The target is a phage structural protein.

Target sequence: MAIPKSVANGMISGVVGEVSHFGPLRATSAVLDSADEKKNLFGLAYTYKDDSVESVQPGGNGAFAGIMINPKAYRIETEYARNGTQGEFLTMGELNVQLEESGTVNAPVIFSETDGKLSVKEKPATGDRVIGFVSRHLPSAETPNLCVLRLTEIPYPTPAPTGDA

Starting minibinder sequence: SKESEQLNAQIRNMLRQVRKDLRYIETTDDERDKQWYLEDTESILRLLEWYVEESGSDEYRRQYDELKREYERAKERFERENQ

In silico complex, binder last:
């Protein structure tokens, strides 16, 4: 490979939620509106609430809104966004995330409907919402399972109603 | 069945995404974007192979095989042009 990926990776700060400017990038804005604003963390998966096209919460079962970006101006001790404020959510591109467990490069990544935390699942069930793949690992003594997540815009099917045979 | 319908929809979505990625590889003049799309294509194809196997569909297998060959040609061209 004439354009080494490791050079770009080695220049990344290692901050959860920091966007990598390698490749295409698409983000959207949405308003934080969760039950507990202290859980509005960067680097988690967010979905739209109910019928909203603007309000998002970490996790949930609504339409996927993206992974919340940590803009460089907010790389300080506080890792959550207050309800009522506008966040930026990556839908296509790469950013640093912390996985719940280590995964191999190319492993599919899904998120928890409870809190938006990210996990690898090598063989996803057809109902799992795969949002992207592990692009590369980021060594960190302080943040276990840190990786670069590559988000892909695979359209998600509508969930089946409960009790459907 | 509902599960079979969801699997078919997911396979079709992923086939479409691979075709889209391969088109971007052919049309972009940014070598970093080409690399990004090649890596995305590889990831999707790995997962898609598993879903295609689960489907048991000869038609999905044929489409998958065709796209995988297209991917391999695109990757070889990229590596040759960037050695």
């Amino acid at each position: 490979m004439a354009i080494p990926k490791s050079v770009a990776n080695g220049m990344i700060s290692g901050v959860v939620g920091e966007v990598s400017h390698f490749g295409p990038l698409r983000a959207t804005s949405a308003v934080l509106d969760s039950a507990d604003e202290k859980k509005n963390l960067f680097g988690l998966a967010y979905t739209y609430k109910d019928d909203s096209v603007e309000s998002v919460q970490p996790g949930g079962n609504g339409a996927f809104a993206g992974i919340m970006i940590n803009p460089k101006a907010y790389r300080i001790e506080t890792e959550y966004a207050r309800n009522g404020t506008q966040g930026e959510f990556l839908t296509m591109g790469e950013l640093n995330v912390q996985l719940e467990e280590s995964g191999t490069v190319n492993a599919p990544v899904i998120f928890s409907e409870t809190d938006g935390k990210l996990s690898v699942k090598e063989k996803p069930a057809t109902g799992d919402r795969v949002i992207g793949f592990v692009s590369r690992h980021l060594p960190s003594a302080e943040t276990p399972n840190l990786c670069v997540l590559r988000l892909t815009e695979i359209p998600y099917p509508t969930p089946a109603p409960t009790g459907d045979a | 069945s509902k599960e079979s319908e969801q699997l078919n929809a997911q396979i079709r979505n992923m086939l479409r995404q691979v075709r889209k990625d391969l088109r971007y590889i052919e049309t972009t003049d940014d070598e970093r974007d080409k690399q990004w799309y090649l890596e995305d294509t590889e990831s999707i194809l790995r997962l898609l192979e598993w879903y295609v196997e689960e489907s048991g569909s000869d038609e999905y297998r044929r489409q998958y095989d065709e796209l995988k060959r297209e991917y391999e040609r695109a990757k070889e061209r990229f590596e040759r042009e960037n050695q």

All structures and outcomes described here are computed predictions, and none has been tested by experiment.

In round 1, the binder replacement L47I is predicted to strongly destabilize the complex relative to the starting design, which serves as the template until a variant improves on it. Leu47, on the binder's second helix, lies against a nonpolar patch formed by target Pro108, Pro124, Val130 and Phe133. Ile47 reaches only Pro108 and Phe133, and the binder shifts its pose, losing contact between its Trp36 and target Phe22 and Gly23. Isoleucine is as large as leucine but branches closer to the backbone, so the patch probably selects for shape as well as hydrophobicity.

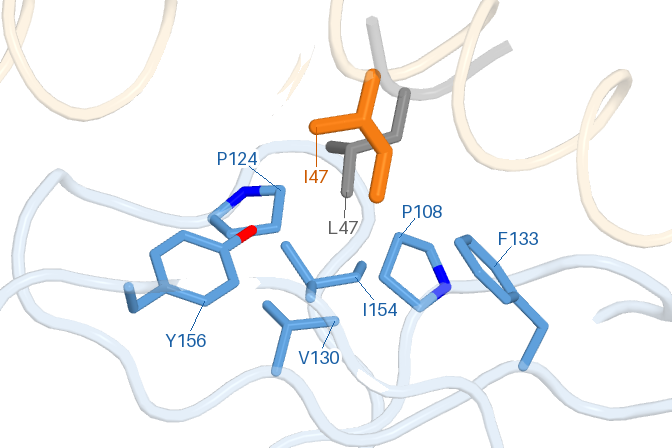
L47I near target Pro108, Pro124, Val130 and Phe133, with the old side chain in gray, the new one in orange and target residues in blue. Dashes in these pictures mark polar contacts in a single prediction; a bond that most other predictions lack is treated as absent in the text.

Round 2 makes E31L, which leaves the predicted stability of the complex about the same. On the second helix, Glu31 and Leu31 both rest against target Ile3. A nonpolar side chain might seem the better partner for isoleucine, but it finds no additional contact, and the template stays as it is.

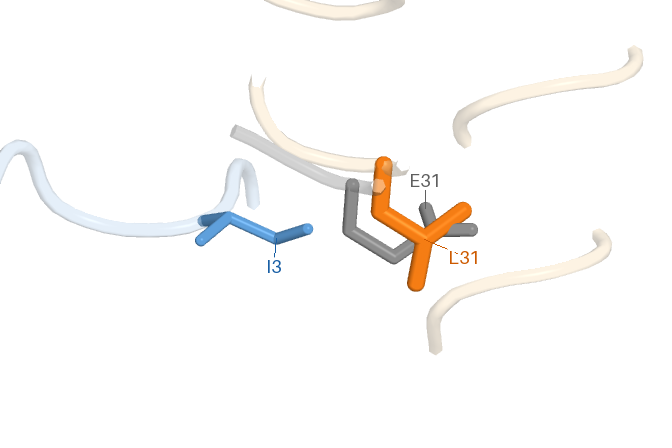
E31L beside target Ile3.

Round 3 combines K2H, L7A and E42F, with no appreciable effect on predicted stability. On the first helix, neither Lys2 nor His2 engages the target consistently, and Ala7 only grazes target Thr126, against which Leu7 rests. On the second, Phe42 meets target Asn106 more fully than Glu42 does. Small gains and losses may cancel, or each may be unimportant. None of the replacements is kept.

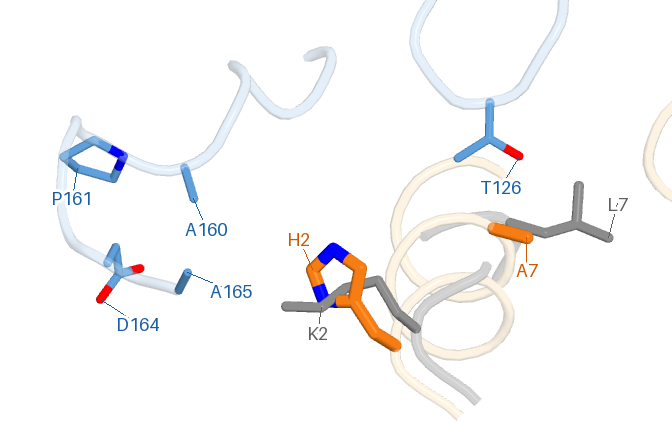
K2H and L7A, shown with target Thr126, Ala160, Pro161, Asp164 and Ala165.

E39Y, in round 4, is predicted to destabilize the complex and is discarded. Glu39, on the second helix, forms a salt bridge with target Lys5 and a backbone hydrogen bond with target Arg150, although it lies near the like charge of target Glu94. Tyr39 instead leans on Arg150 and bonds to the backbone of target Ser135. Relief of the repulsion apparently does not make up for exchanging the original polar contacts for those of a bulky, neutral ring.

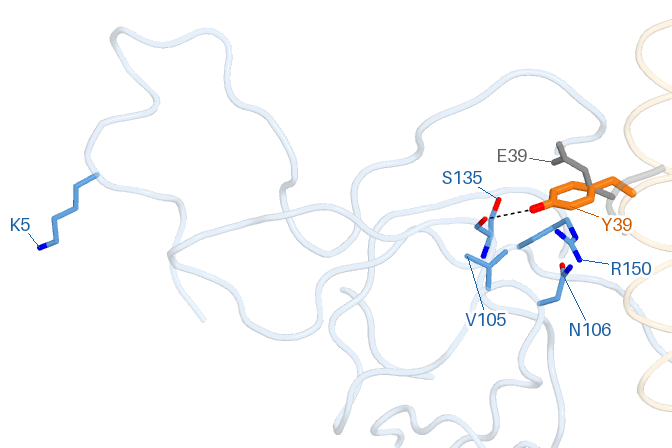
E39Y among target Lys5, Asn106, Ser135 and Arg150.

In round 5, Y37F is predicted neither to stabilize nor to destabilize the complex. Without its hydroxyl, this second-helix ring still covers target Pro24 but loses target Met92. The hydroxyl therefore seems dispensable, although the template retains Tyr37.

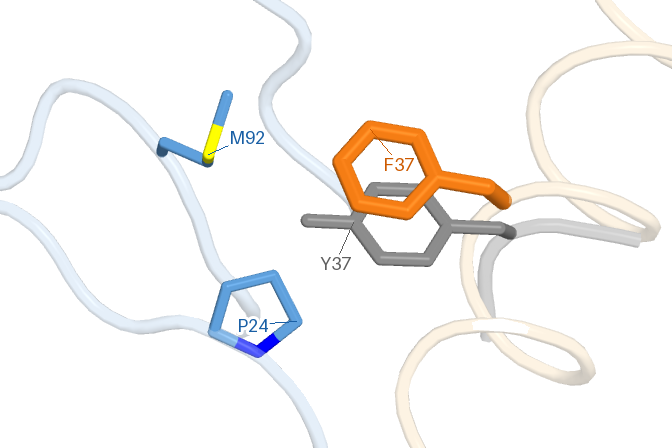
Y37F next to target Pro24 and Met92.

Round 6 introduces L7V, N13Q and R46K, which together are predicted to destabilize the complex. On the first helix, Val7 scarcely reaches target Thr126, Gln13 loses the hydrogen bond that Asn13 makes to the backbone of target Pro155, and neighboring Met14 comes away from target Ile154. On the second, Lys46 contacts target Asn106 as Arg46 does. A looser first helix is a plausible cause, but no single replacement can be blamed, and all are dropped.

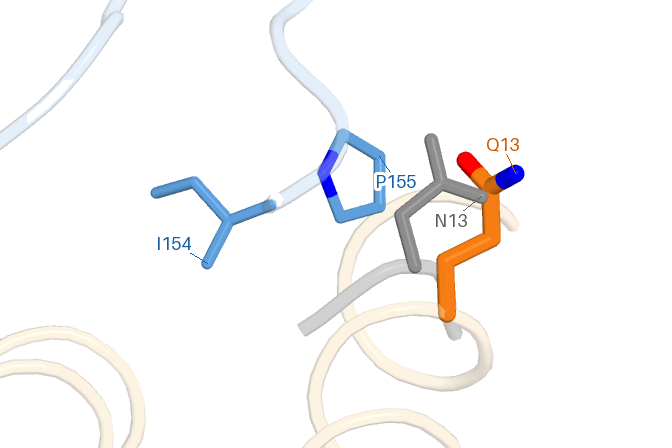
N13Q with target Ile154 and Pro155.

Y24R, the replacement in round 7, is predicted to stabilize the complex. Tyr24, on the first helix, has no lasting contact with the target, whereas Arg24 forms a salt bridge with target Glu153. Binder Gln17 also settles against that glutamate. The long, positively charged side chain probably helps by extending the interface to an acidic group that tyrosine leaves unused. This variant becomes the template.

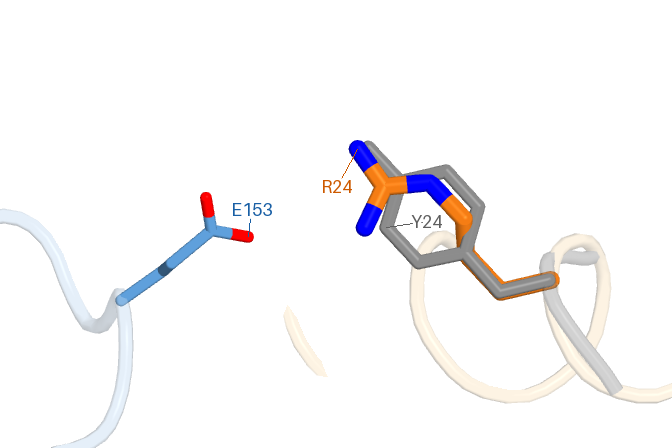
Y24R and target Glu153.

Round 8 applies D40T to the new template, and a large destabilization is predicted. Asp40, on the second helix, makes a salt bridge with target Arg150 and a hydrogen bond with target Thr152. Thr40 touches Thr152 but makes neither bond. Binder Glu39 takes up a salt bridge with Arg150 without rescuing the design, which suggests that the precise placement of the carboxylate matters. Asp40 stays.

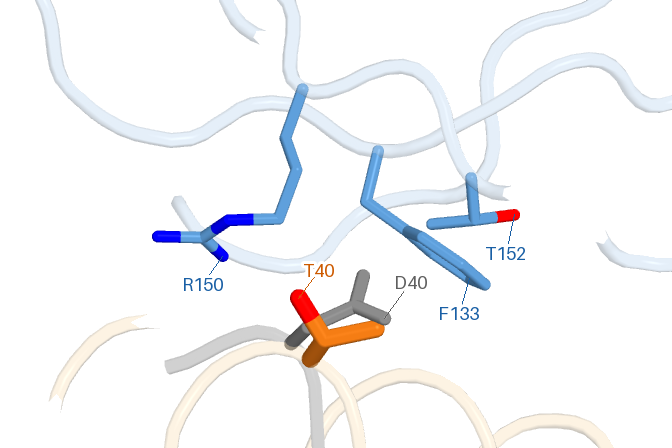
D40T surrounded by target Phe133, Arg150 and Thr152.

In round 9, S43D is predicted to destabilize the complex severely and is not adopted. Ser43, on the second helix, sits against target Phe133 and hydrogen-bonds to target Asn106 and Arg150. Asp43 gains a salt bridge with Arg150 but loses the bond to Asn106, while binder Arg32 parts from target Ile3 and Phe22. A larger, charged group is probably costly to bury beside an aromatic ring, even with an opposite charge nearby.

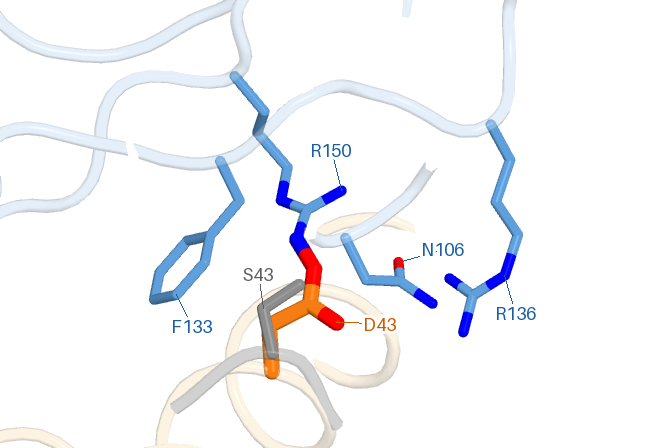
S43D amid target Asn106, Phe133, Arg136 and Arg150.

With L7G, in round 10, predicted stability is essentially unchanged. Removing this first-helix side chain nearly abolishes its contact with target Thr126, so that contact appears to contribute little, in keeping with the alanine of round 3. The template keeps Leu7.

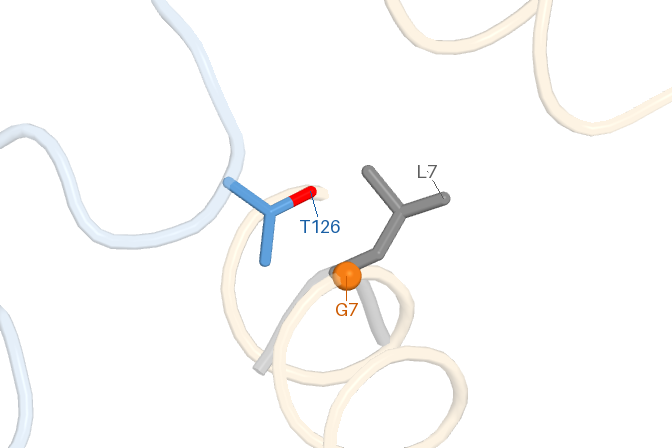
L7G opposite target Thr126.

Round 11 brings Q10E, N13G and W36F, a combination predicted to stabilize the complex. On the first helix, Gln10 touches target Pro157, whereas Glu10 lies against target Thr126 and Tyr156 and hydrogen-bonds to the backbone of Gly127. Binder Gly13 gives up the bond to target Pro155. On the second helix, Phe36 preserves the tryptophan's contacts with target Pro24, Met92, Gly93 and Arg150 but not those with Phe22, Gly23 and Glu94, and binder Glu39 gains a salt bridge with Arg150. The new loop contacts or the smaller ring could account for the gain, but their effects cannot be separated. All three replacements enter the template.

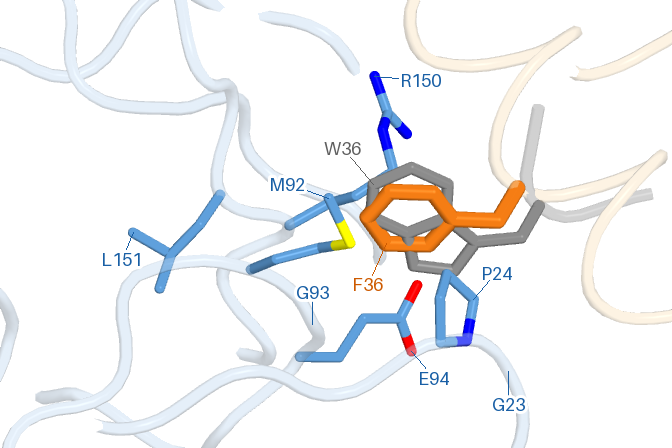
W36F with target residues including Pro24, Met92, Gly93 and Arg150.

W50F, in round 12, makes no clear difference to the predicted stability of the complex. Both Trp50 and Phe50, on the second helix, lie along target Lys123, so the smaller ring seems sufficient for this contact. The template is unaltered.

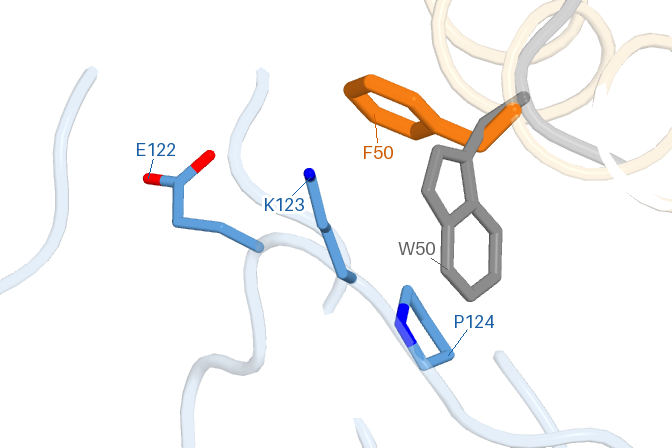
W50F alongside target Glu122, Lys123 and Pro124.

Round 13 tests K2N, and the complex is predicted to be about as stable as before. Neither side chain, at the beginning of the first helix, holds a steady contact with the target, which probably explains the indifference. Lys2 remains.

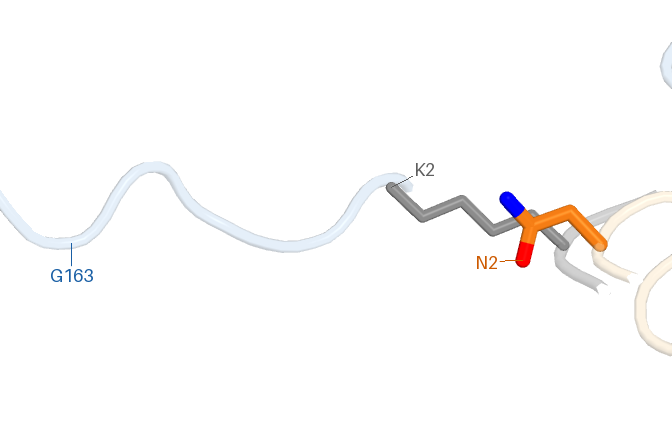
K2N, shown with target Gly163.

In round 14, E10Q, Y37M and S43V are jointly predicted to destabilize the complex by a wide margin, and none is carried forward. Binder Gln10 leaves target Thr126, Gly127 and Tyr156 for Pro157 and the backbone of Pro155. Binder Met37 loses the ring's contact with target Pro24. Val43 of the binder still meets target Phe133 but has no hydroxyl to bond with target Asn106 and Arg150. The result fits the sensitivity of position 43 in round 9, although any of the three could contribute.

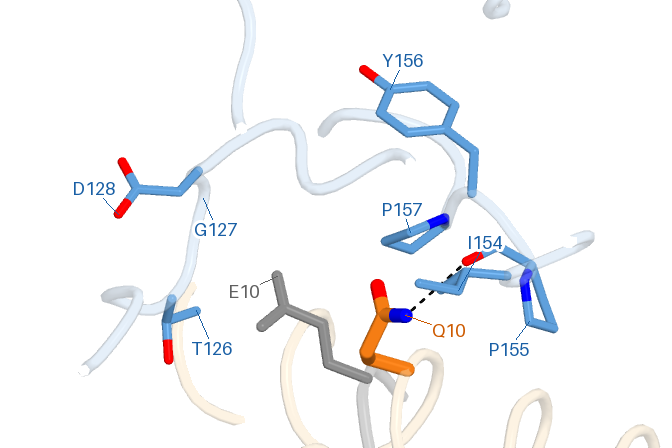
E10Q near target Thr126, Gly127, Pro155, Tyr156 and Pro157.

Q6I, R16Q and E39D, made together in round 15, have a roughly neutral predicted effect. On the first helix, Ile6 touches target Thr126 as Gln6 does, Gln16 largely withdraws from target Pro155, and Lys20 gains a salt bridge with target Glu153. Binder Asp39 loses the salt bridge with target Arg150 but keeps the packing and backbone hydrogen bond, and it avoids the like charge of target Glu94. These changes may offset one another, and the template stands.

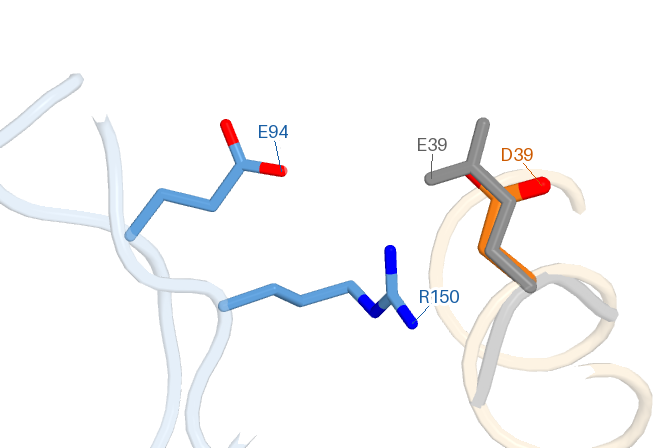
E39D with target Glu94 and Arg150.

Round 16 reverses a charge with R32E, leaving predicted stability much the same. Arg32, on the second helix, rests on target Phe22, while Glu32 only brushes Phe22 and Gly23. Binder Glu39 meanwhile gains a salt bridge with target Arg136. The lost packing seems either minor or compensated, and the replacement is not kept.

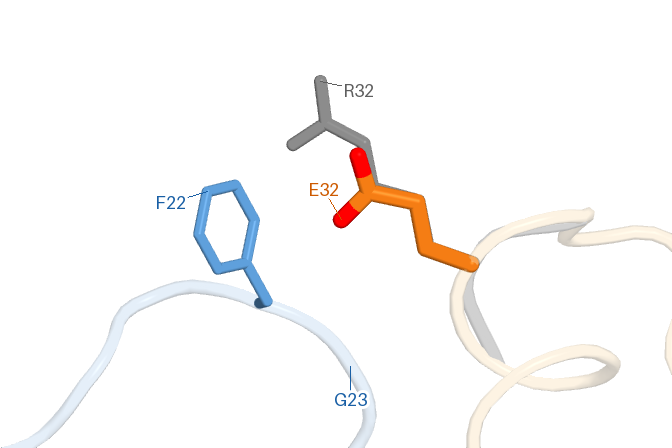
R32E beside target Phe22 and Gly23.

E10R, in round 17, is predicted to destabilize the complex. Like Glu10, binder Arg10 lies against target Thr126 and Tyr156, and it trades the bond to target Gly127 for hydrogen bonds to the backbone of Ala125, Thr126 and Asp128 in the same loop. These contacts do not explain the decline, though confining a long, positively charged side chain here may carry a cost. The template retains Glu10.

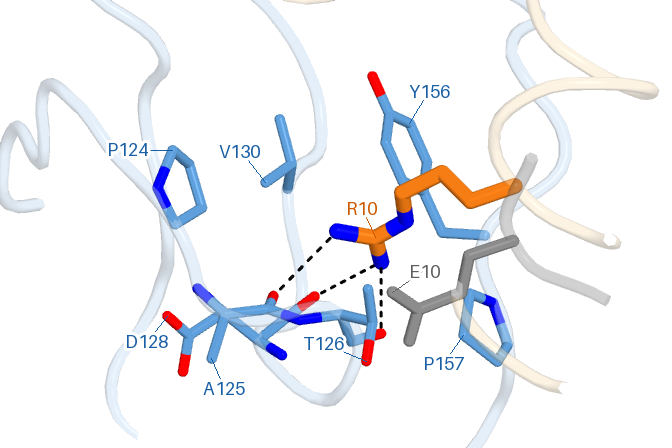
E10R among target Ala125, Thr126, Asp128 and Tyr156.

Round 18 combines Q6T, E10Y and W50M, with little net change in predicted stability. Binder Thr6 maintains the contact with target Thr126. Binder Tyr10 preserves the hydrogen bond to the target's Gly127 backbone and spreads over Asp128, Tyr156 and Pro157, while binder Met50 touches target Lys123 and Pro124. In this combination, at least, position 10 does not seem to need a negative charge. The replacements are not adopted.

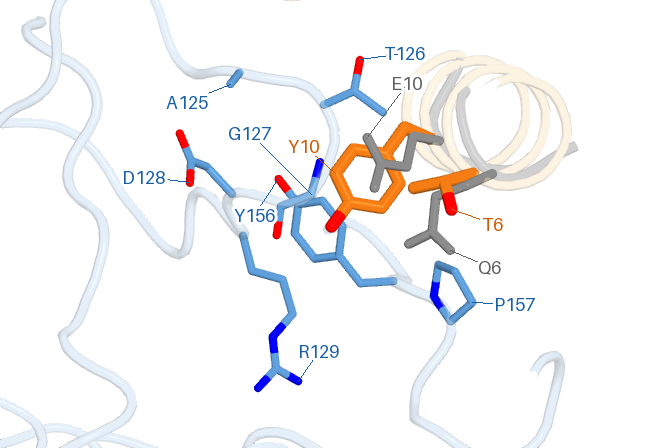
E10Y and Q6T with target Thr126, Gly127, Asp128, Tyr156 and Pro157.

The best design overall is the template established in round 11, which carries Q10E, N13G, Y24R and W36F. It is predicted to form a more stable complex than the starting design, and its interface is modelled with confidence.

Final sequence: SKESEQLNAEIRGMLRQVRKDLRRIETTDDERDKQFYLEDTESILRLLEWYVEESGSDEYRRQYDELKREYERAKERFERENQ

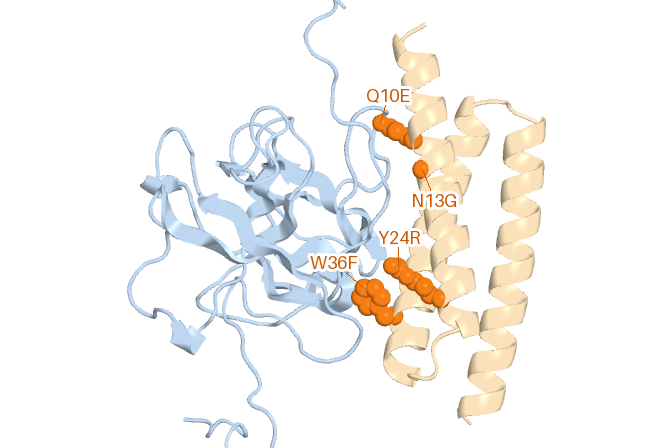
The whole final complex, with the target in pale blue, the binder in pale orange and the side chains that differ from the start as orange spheres.

For this target, the predictions favor a binder whose second helix carries the core of the interface: aspartate at position 40 to bond with target Thr152 near Arg150, a small hydroxyl-bearing serine at 43 to bond with target Asn106 and Arg150, and leucine at 47 to fit against target Pro124, Val130 and Phe133. Aromatic rings at binder positions 36 and 37 cover the surface around target Pro24, and either acidic residue appears acceptable at 39, beside target Arg150.

On the first helix, they favor arginine at 24, paired with target Glu153, the only replacement predicted to stabilize the complex on its own. Position 10 seems suited by a side chain that bonds to the backbone of target Gly127, as glutamate and tyrosine do, although both arrive alongside other replacements. Binder positions 2, 7, 31, 32 and 50 tolerate change without predicted benefit. The predictions argue against threonine at 40, aspartate and possibly valine at 43, isoleucine at 47, tyrosine at 39 and arginine at 10, even where such a replacement offers a new hydrogen bond or salt bridge.